The starting design was an antibody Fv that sat across the strands of an N-acetyltransferase domain-containing protein from Nostocales. All structures and outcomes here were computed, and none reflects a measured affinity.

Target: MIEIKPLSKQTLTAAIDLADKVFQYQRWWEKASWVFQLSLIHGYFPKLLLGLLGISWCHYWVAVNEKADVLGITGLYTRSGNSETYWLGWTCVNPEARGQGIGAKLVDFVISQAKNSGANYLKLYTSDLPDNAIARQLYERRGFELVQQVLQKHKQTTFNILYYQLPLK

Starting design: VH: EVQLVESGGGLVQPGGSLRLSCAASGYTASIYYDNWVRQAPGKGLEWVGMINNKSGNIRYNQKFKDRFTISVDKSKNTLYLQMNSLRAEDTAVYYCARMEITSRGSSLNYWGQGTLVTVSS VL: DIQMTQSPSSLSASVGDRVTITCRASKTIEIFLAWYQQKPGKAPKLLIYSASSLQSGVPSRFSGSGSGTDFTLTISSLQPEDFATYYCQQWDSYPVTFGQGTKVEIK

Folding the sequences together gives this model.
Amino acid sequence: MIEIKPLSKQTLTAAIDLADKVFQYQRWWEKASWVFQLSLIHGYFPKLLLGLLGISWCHYWVAVNEKADVLGITGLYTRSGNSETYWLGWTCVNPEARGQGIGAKLVDFVISQAKNSGANYLKLYTSDLPDNAIARQLYERRGFELVQQVLQKHKQTTFNILYYQLPLK
Amino acid sequence: EVQLVESGGGLVQPGGSLRLSCAASGYTASIYYDNWVRQAPGKGLEWVGMINNKSGNIRYNQKFKDRFTISVDKSKNTLYLQMNSLRAEDTAVYYCARMEITSRGSSLNYWGQGTLVTVSS
Amino acid sequence: DIQMTQSPSSLSASVGDRVTITCRASKTIEIFLAWYQQKPGKAPKLLIYSASSLQSGVPSRFSGSGSGTDFTLTISSLQPEDFATYYCQQWDSYPVTFGQGTKVEIK
């Protein structure tokens, strides 16, 4: 039995550990530890710091079992200057919990959240690296369409950033 | 290199119908969007709609959704625009254009020469 | 709908002049903007994609800059073949929209 619930102080450390385990290539300004912590703190300075990163709003959720283990993460955010487009971010499943449909459940959940909030588009980016192949298939089966590729280099590795879009209306 | 050739334009009376064709040939990327774009005499460019070759999903400019239909015959590698209930303001050159999804970005990088549609009594 | 506003609507210039055309989006489109050139009786031709990237085969005197809402096309030294109408185009969201065009004429 898997429950999806908002990220909280009680699940924060487990969520950061999971995100760091799955996303080994994180830029310093996109680190899960920063973004997740800032998402839980209300007030002027956390909002200012998010705005410097180009984020005007963000919300994260975790998938937990009956023992309260964090099995997966997902989230939504908006960029400054476009509140009608939501971005799907930090979506991953604990490798030890694969094969239980948790990823699909998380993606379906955030699609529903974006629709209910009146967003016109749900967007995401991922890569063409092999570790993201299953996620790309999952997004495509939900109707996300590839609209842009951008060539990137990181530590001698060349890959593409893939931008996907799902119109919601 | 992709080549696009439009055909099917001509003179039609208001309220009439016309089907435009765009024959495509040449090598292309695995994912692309085929678009219809029109230009009234002396005016700017106006997007009509597009179709994704991989998903088959079609998007329309809402201005045309009830009167225009985009389709593809994959066996003939041909894009179509069915235009119904034509009005004088639909008089324009109609272009087909292909947006390829490549590692260097996405933009309408191949255009046909256009076909003229004149709606007049 | 995202409105794309070009400025100026027309301009007169001499060969060798530096020409600047601006395009403003009504909402942020990040870098999802392209520039096209169109000569009378011809189809548009892609010049710049992704706001600043030069299309293959386009002379280096053309350059694009900007992100978000404000974008610029620059021709560093205008040539006789550059007298044409220029369009910006966004593809961040549907419907895909073009600017109204900027006509560059001989002074």

HC and LC mark heavy- and light-chain residues, numbered sequentially along each chain; residues without a prefix are the target's. The HC loops covered the strand from E145 to Q149, with HC Y33 hydrogen-bonded to the L146 backbone and HC I101 lying along L146 to Q149. LC D92 formed a salt bridge with K123, LC Y94 touched Y121 and P167, and CDR-L1 reached the loop around N82.

LC S93I, in CDR-L3, was predicted to be tolerated, and the parent sequence stayed as it was. Isoleucine rested against Y121 as serine had, and the extra hydrophobic bulk found no new partner.

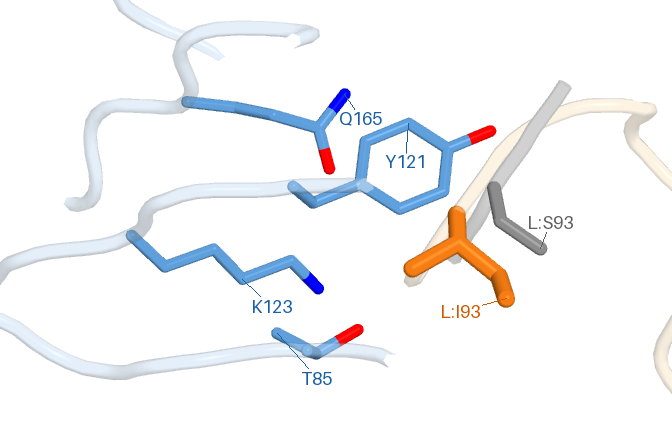
LC S93I beside Y121 and K123, with the old side chain gray, the new one orange and target residues blue. Throughout, dashed lines are the polar contacts of just the one model drawn; only those that persist from model to model count as bonds in the text.

Combining HC Y33R with LC D92N gave a far poorer predicted binder. It could not be placed reliably on the target, so its contacts were unknown. Losing the tyrosine that bonded to L146, or the charge that paired with K123, may have been responsible.

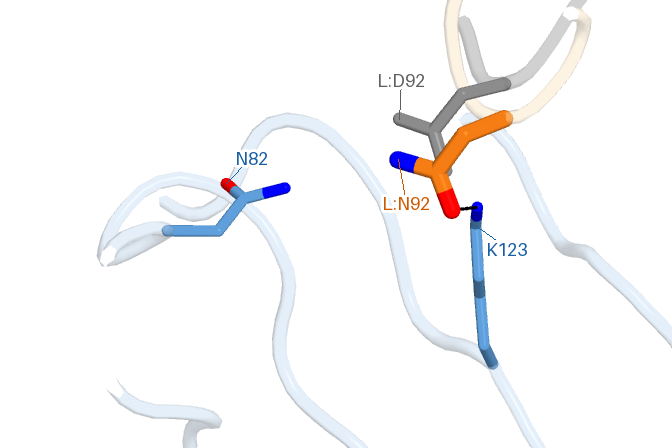
LC D92N with N82 and K123.

HC Y33W, HC S55Y and LC W91T together were predicted to be neutral and were not kept. HC W33 preserved the bond to the L146 backbone. HC Y55 traded a hydrogen bond to E145 for one to E140, while LC T91 replaced packing against V147 and Q148 with hydrogen bonds to Q148. Gains and losses may have cancelled.

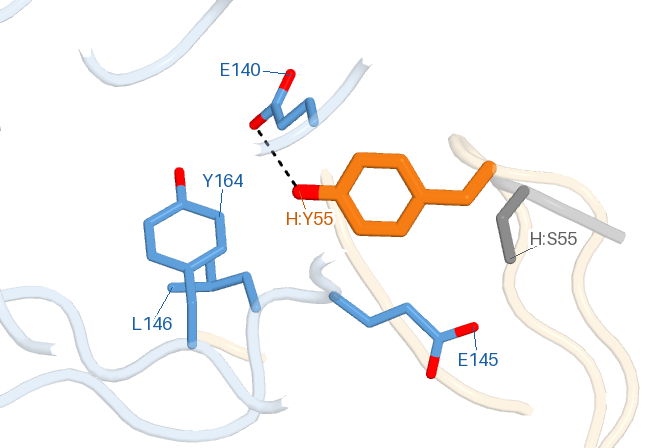
HC S55Y among E140, E145 and L146.

HC N52Y, in CDR-H2, made a better predicted binder and became the parent sequence. Tyrosine still lay against E145 but also reached the L146 backbone with a hydrogen bond, and HC R59 gained a salt bridge to E145. These gains apparently outweighed losses that included the bond from HC S55 to E145.

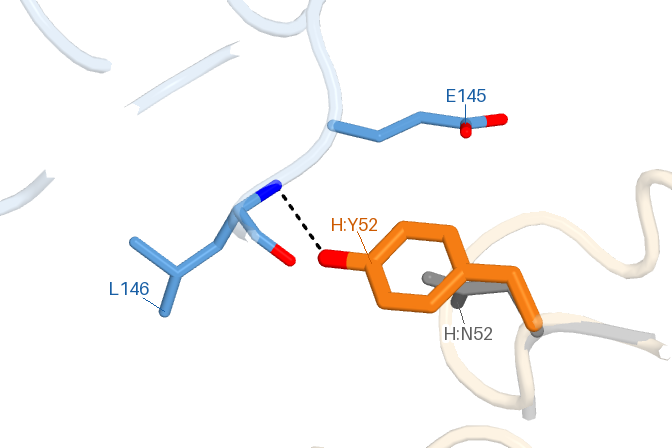
HC N52Y next to E145 and L146.

The design with HC S103G and LC S93T was about as good a predicted binder as the parent sequence, which was retained. HC position 103 only grazed Q149, L151 and N160 with or without its side chain, and LC T93 met Y121 much as serine did.

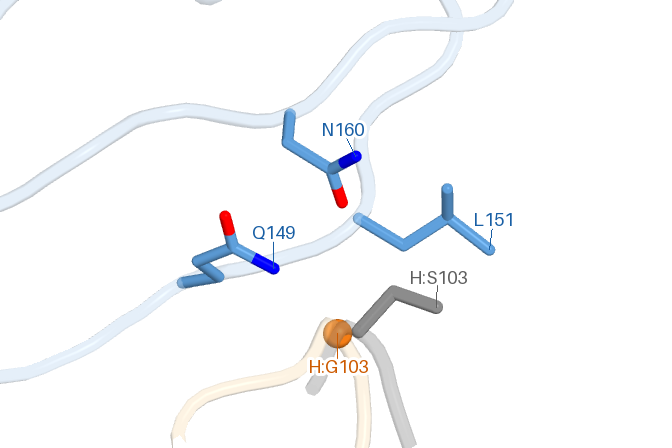
HC S103G near Q149, L151 and N160.

HC Y52F, LC D92E and LC Y94R were jointly predicted to be very damaging, and no dependable binding geometry emerged. Phenylalanine lacked the hydroxyl for bonding to L146, and arginine put a flexible, charged side chain where a ring had rested on P167. Either was a plausible cause, but no mutation was isolated.

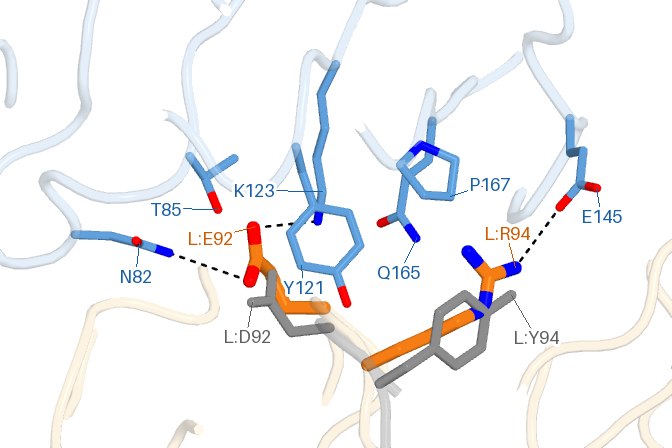
LC Y94R and LC D92E with Y121, K123 and P167.

With HC Y33D, HC Y52M and LC D92G, the design was a much poorer predicted binder, again with an uncertain placement. It removed both tyrosines facing L146 along with the acid facing K123, which probably weakened the modelled hold of both chains.

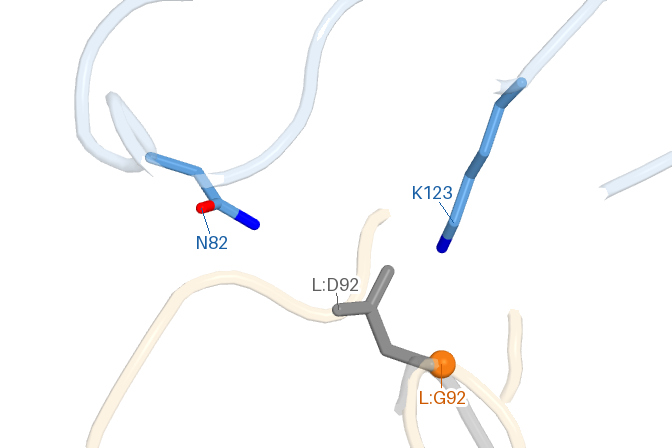
LC D92G beside N82 and K123.

HC T102S and HC S107D, both in CDR-H3, were predicted to be strongly advantageous and were carried forward. HC S102 made a backbone hydrogen bond to Q149, which threonine had hardly reached. HC D107 bonded to Q148 from a position that had lacked a stable contact, a carboxylate being a good acceptor for a glutamine amide. HC S106 also gained contacts with Q148, suggesting a better-seated loop, though the credit belonged to the pair.

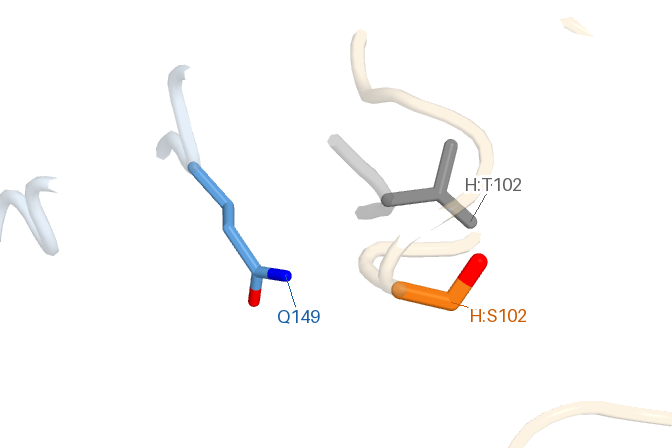
HC T102S with Q149.

LC D92W with LC S93V was predicted to be tolerated but was not adopted. Tryptophan gave up the K123 salt bridge, kept the backbone bond to that residue, and spread over N82, T85, W87 and K123. Valine stayed against Y121. Broad packing seemed able to stand in for the charge pair.

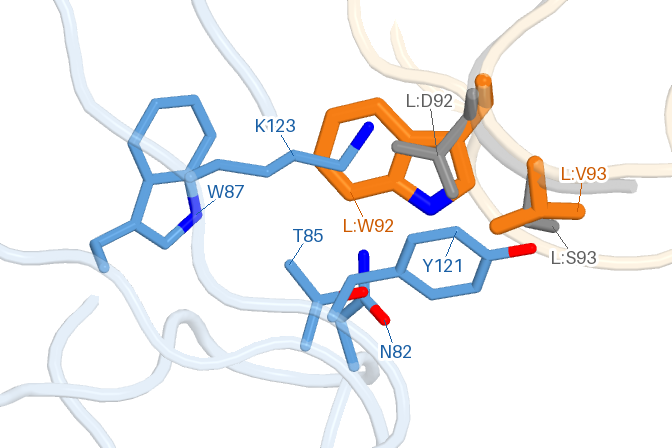
LC D92W and LC S93V among N82, T85, W87, Y121 and K123.

The mutations HC S102D, HC D107A and LC E30N produced a far poorer predicted binder. The bonds from HC positions 102 and 107 to Q149 and Q148 disappeared. In CDR-L1, LC E30 had lain against R79 and W87 and paired with the arginine's charge, whereas the shorter, neutral asparagine held neither. Any of these losses could have contributed.

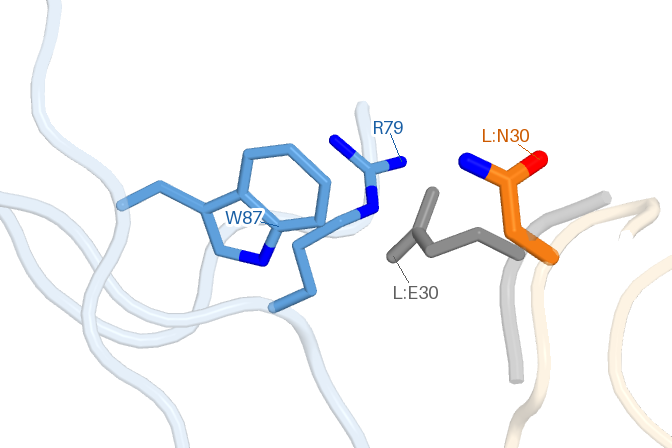
LC E30N near R79 and W87.

HC Y52N, HC S102L and LC W91F were predicted to be damaging as a set. HC N52 only brushed E145, where tyrosine had packed. HC L102 kept the backbone bond to Q149 and added contact with L146, while LC F91 just skimmed V147. The reversion at HC position 52 was a likely contributor, given the tyrosine's earlier benefit.

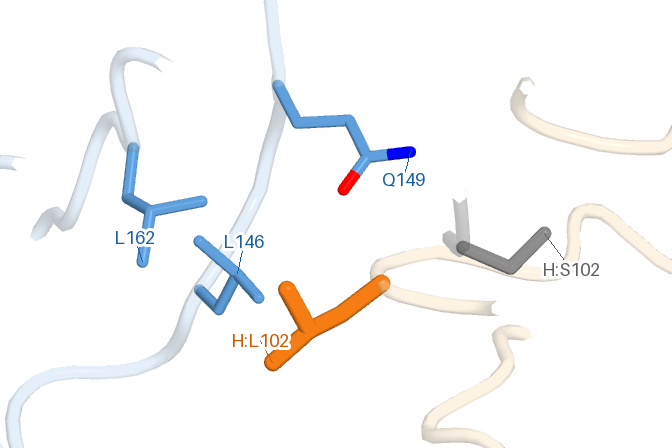
HC S102L with L146, Q149 and L162.

On its own, LC E30Y was predicted to be neutral, leaving the parent sequence unchanged. The ring lost the salt bridge but still lay against R79 and W87 and extended to Y163, so aromatic packing appeared to compensate for the charge.

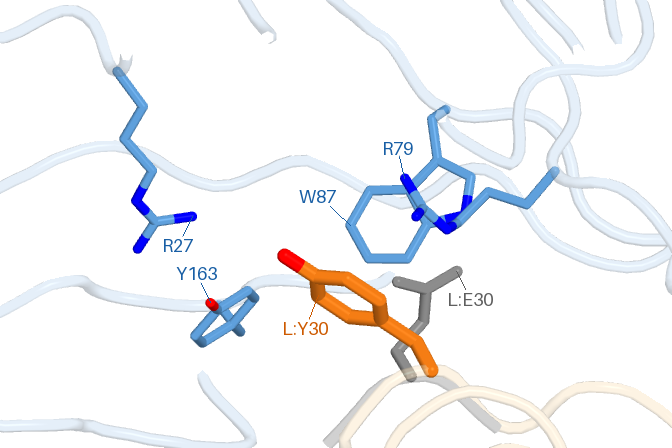
LC E30Y among R79, W87 and Y163.

LC W91Y, in CDR-L3, yielded a poorer predicted binder. Tryptophan had no persistent target contact in the parent sequence, and tyrosine both touched and hydrogen-bonded to Q148, so its own contacts did not explain the decline. HC S106 lost its hold on Q148, however, hinting at competition for that glutamine, and LC T28 lost a backbone bond to G81.

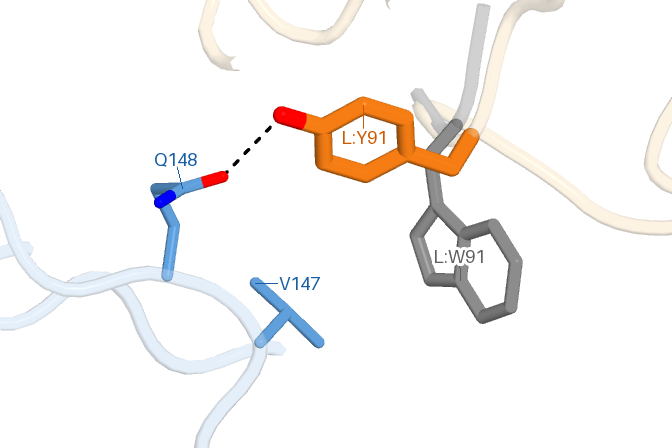
LC W91Y beside V147 and Q148.

Together, LC T28S, LC E30Y and LC D92E were predicted to be advantageous and entered the parent sequence. LC S28 kept the backbone bonds to G81 and N82, and LC Y30 again reached Y163. The longer LC E92 retained its bonds to N82 and K123 and added one to T85. Since LC E30Y alone had been neutral, the gain probably came from the other mutations or from the combination.

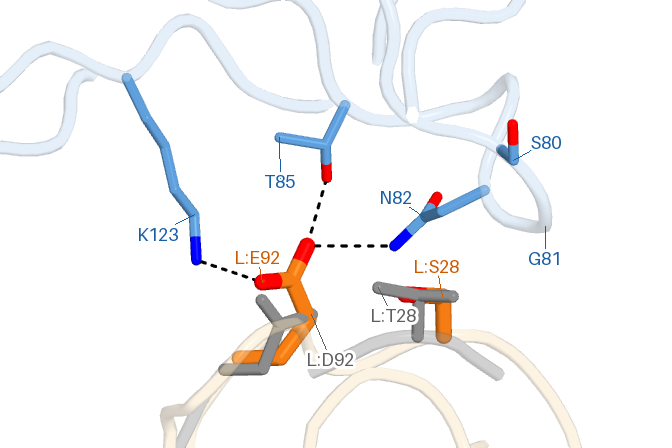
LC D92E and LC T28S with G81, N82, T85 and K123.

Pairing HC Y33F with HC S106L was predicted to be damaging. Phenylalanine lay against L146 and V147 but could not donate a hydrogen bond to the backbone. Leucine lost the serine's contacts with Q148 and Q149, and neighbouring HC D107 let go of Q148. Hydrophobic side chains seemed a poor substitute for these polar contacts, although the mutations were not tested separately.

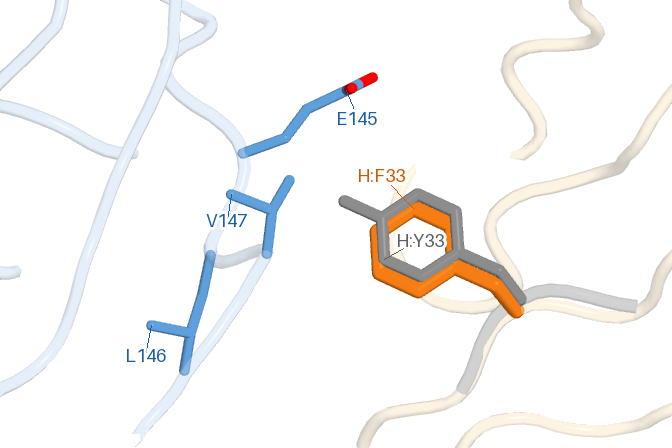
HC Y33F near E145, L146 and V147.

The best design overall carried HC N52Y, HC T102S, HC S107D, LC T28S, LC E30Y and LC D92E. It was a far better predicted binder than the start, with a confidently modelled interface.

Final design: VH: EVQLVESGGGLVQPGGSLRLSCAASGYTASIYYDNWVRQAPGKGLEWVGMIYNKSGNIRYNQKFKDRFTISVDKSKNTLYLQMNSLRAEDTAVYYCARMEISSRGSDLNYWGQGTLVTVSS VL: DIQMTQSPSSLSASVGDRVTITCRASKSIYIFLAWYQQKPGKAPKLLIYSASSLQSGVPSRFSGSGSGTDFTLTISSLQPEDFATYYCQQWESYPVTFGQGTKVEIK

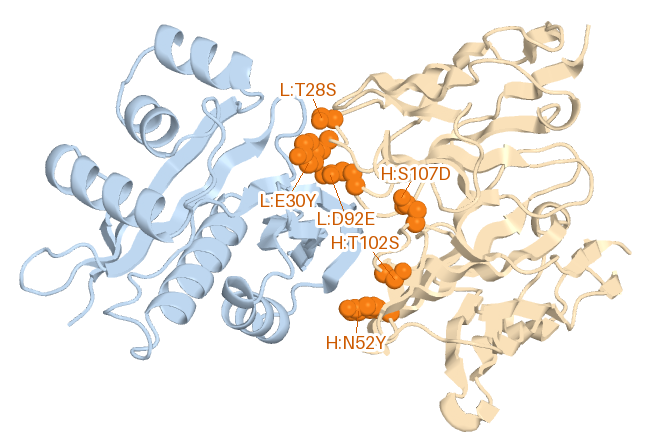
The final complex, with the target pale blue, the binder pale orange and side chains that differ from the start as orange spheres.

Against this target, the predictions favored hydrogen bonds along the strand from E145 to Q149, supported by packing. That meant an aromatic donor, tyrosine or tryptophan, at HC 33 for the L146 backbone, tyrosine at HC 52 against E145, and small polar residues around Q148 and Q149: serines at HC 102 and HC 106, and aspartate at HC 107. On the LC side, they favored glutamate or tyrosine at LC 30 against R79 and W87, an acid or a broadly packing tryptophan at LC 92 by K123, and keeping LC W91 and probably LC Y94. LC 93 and HC 103 were permissive. The predictions disfavored tyrosine at LC 91, and combinations that removed the donor at HC 33, the tyrosine at HC 52 or the CDR-H3 bonds to the glutamines.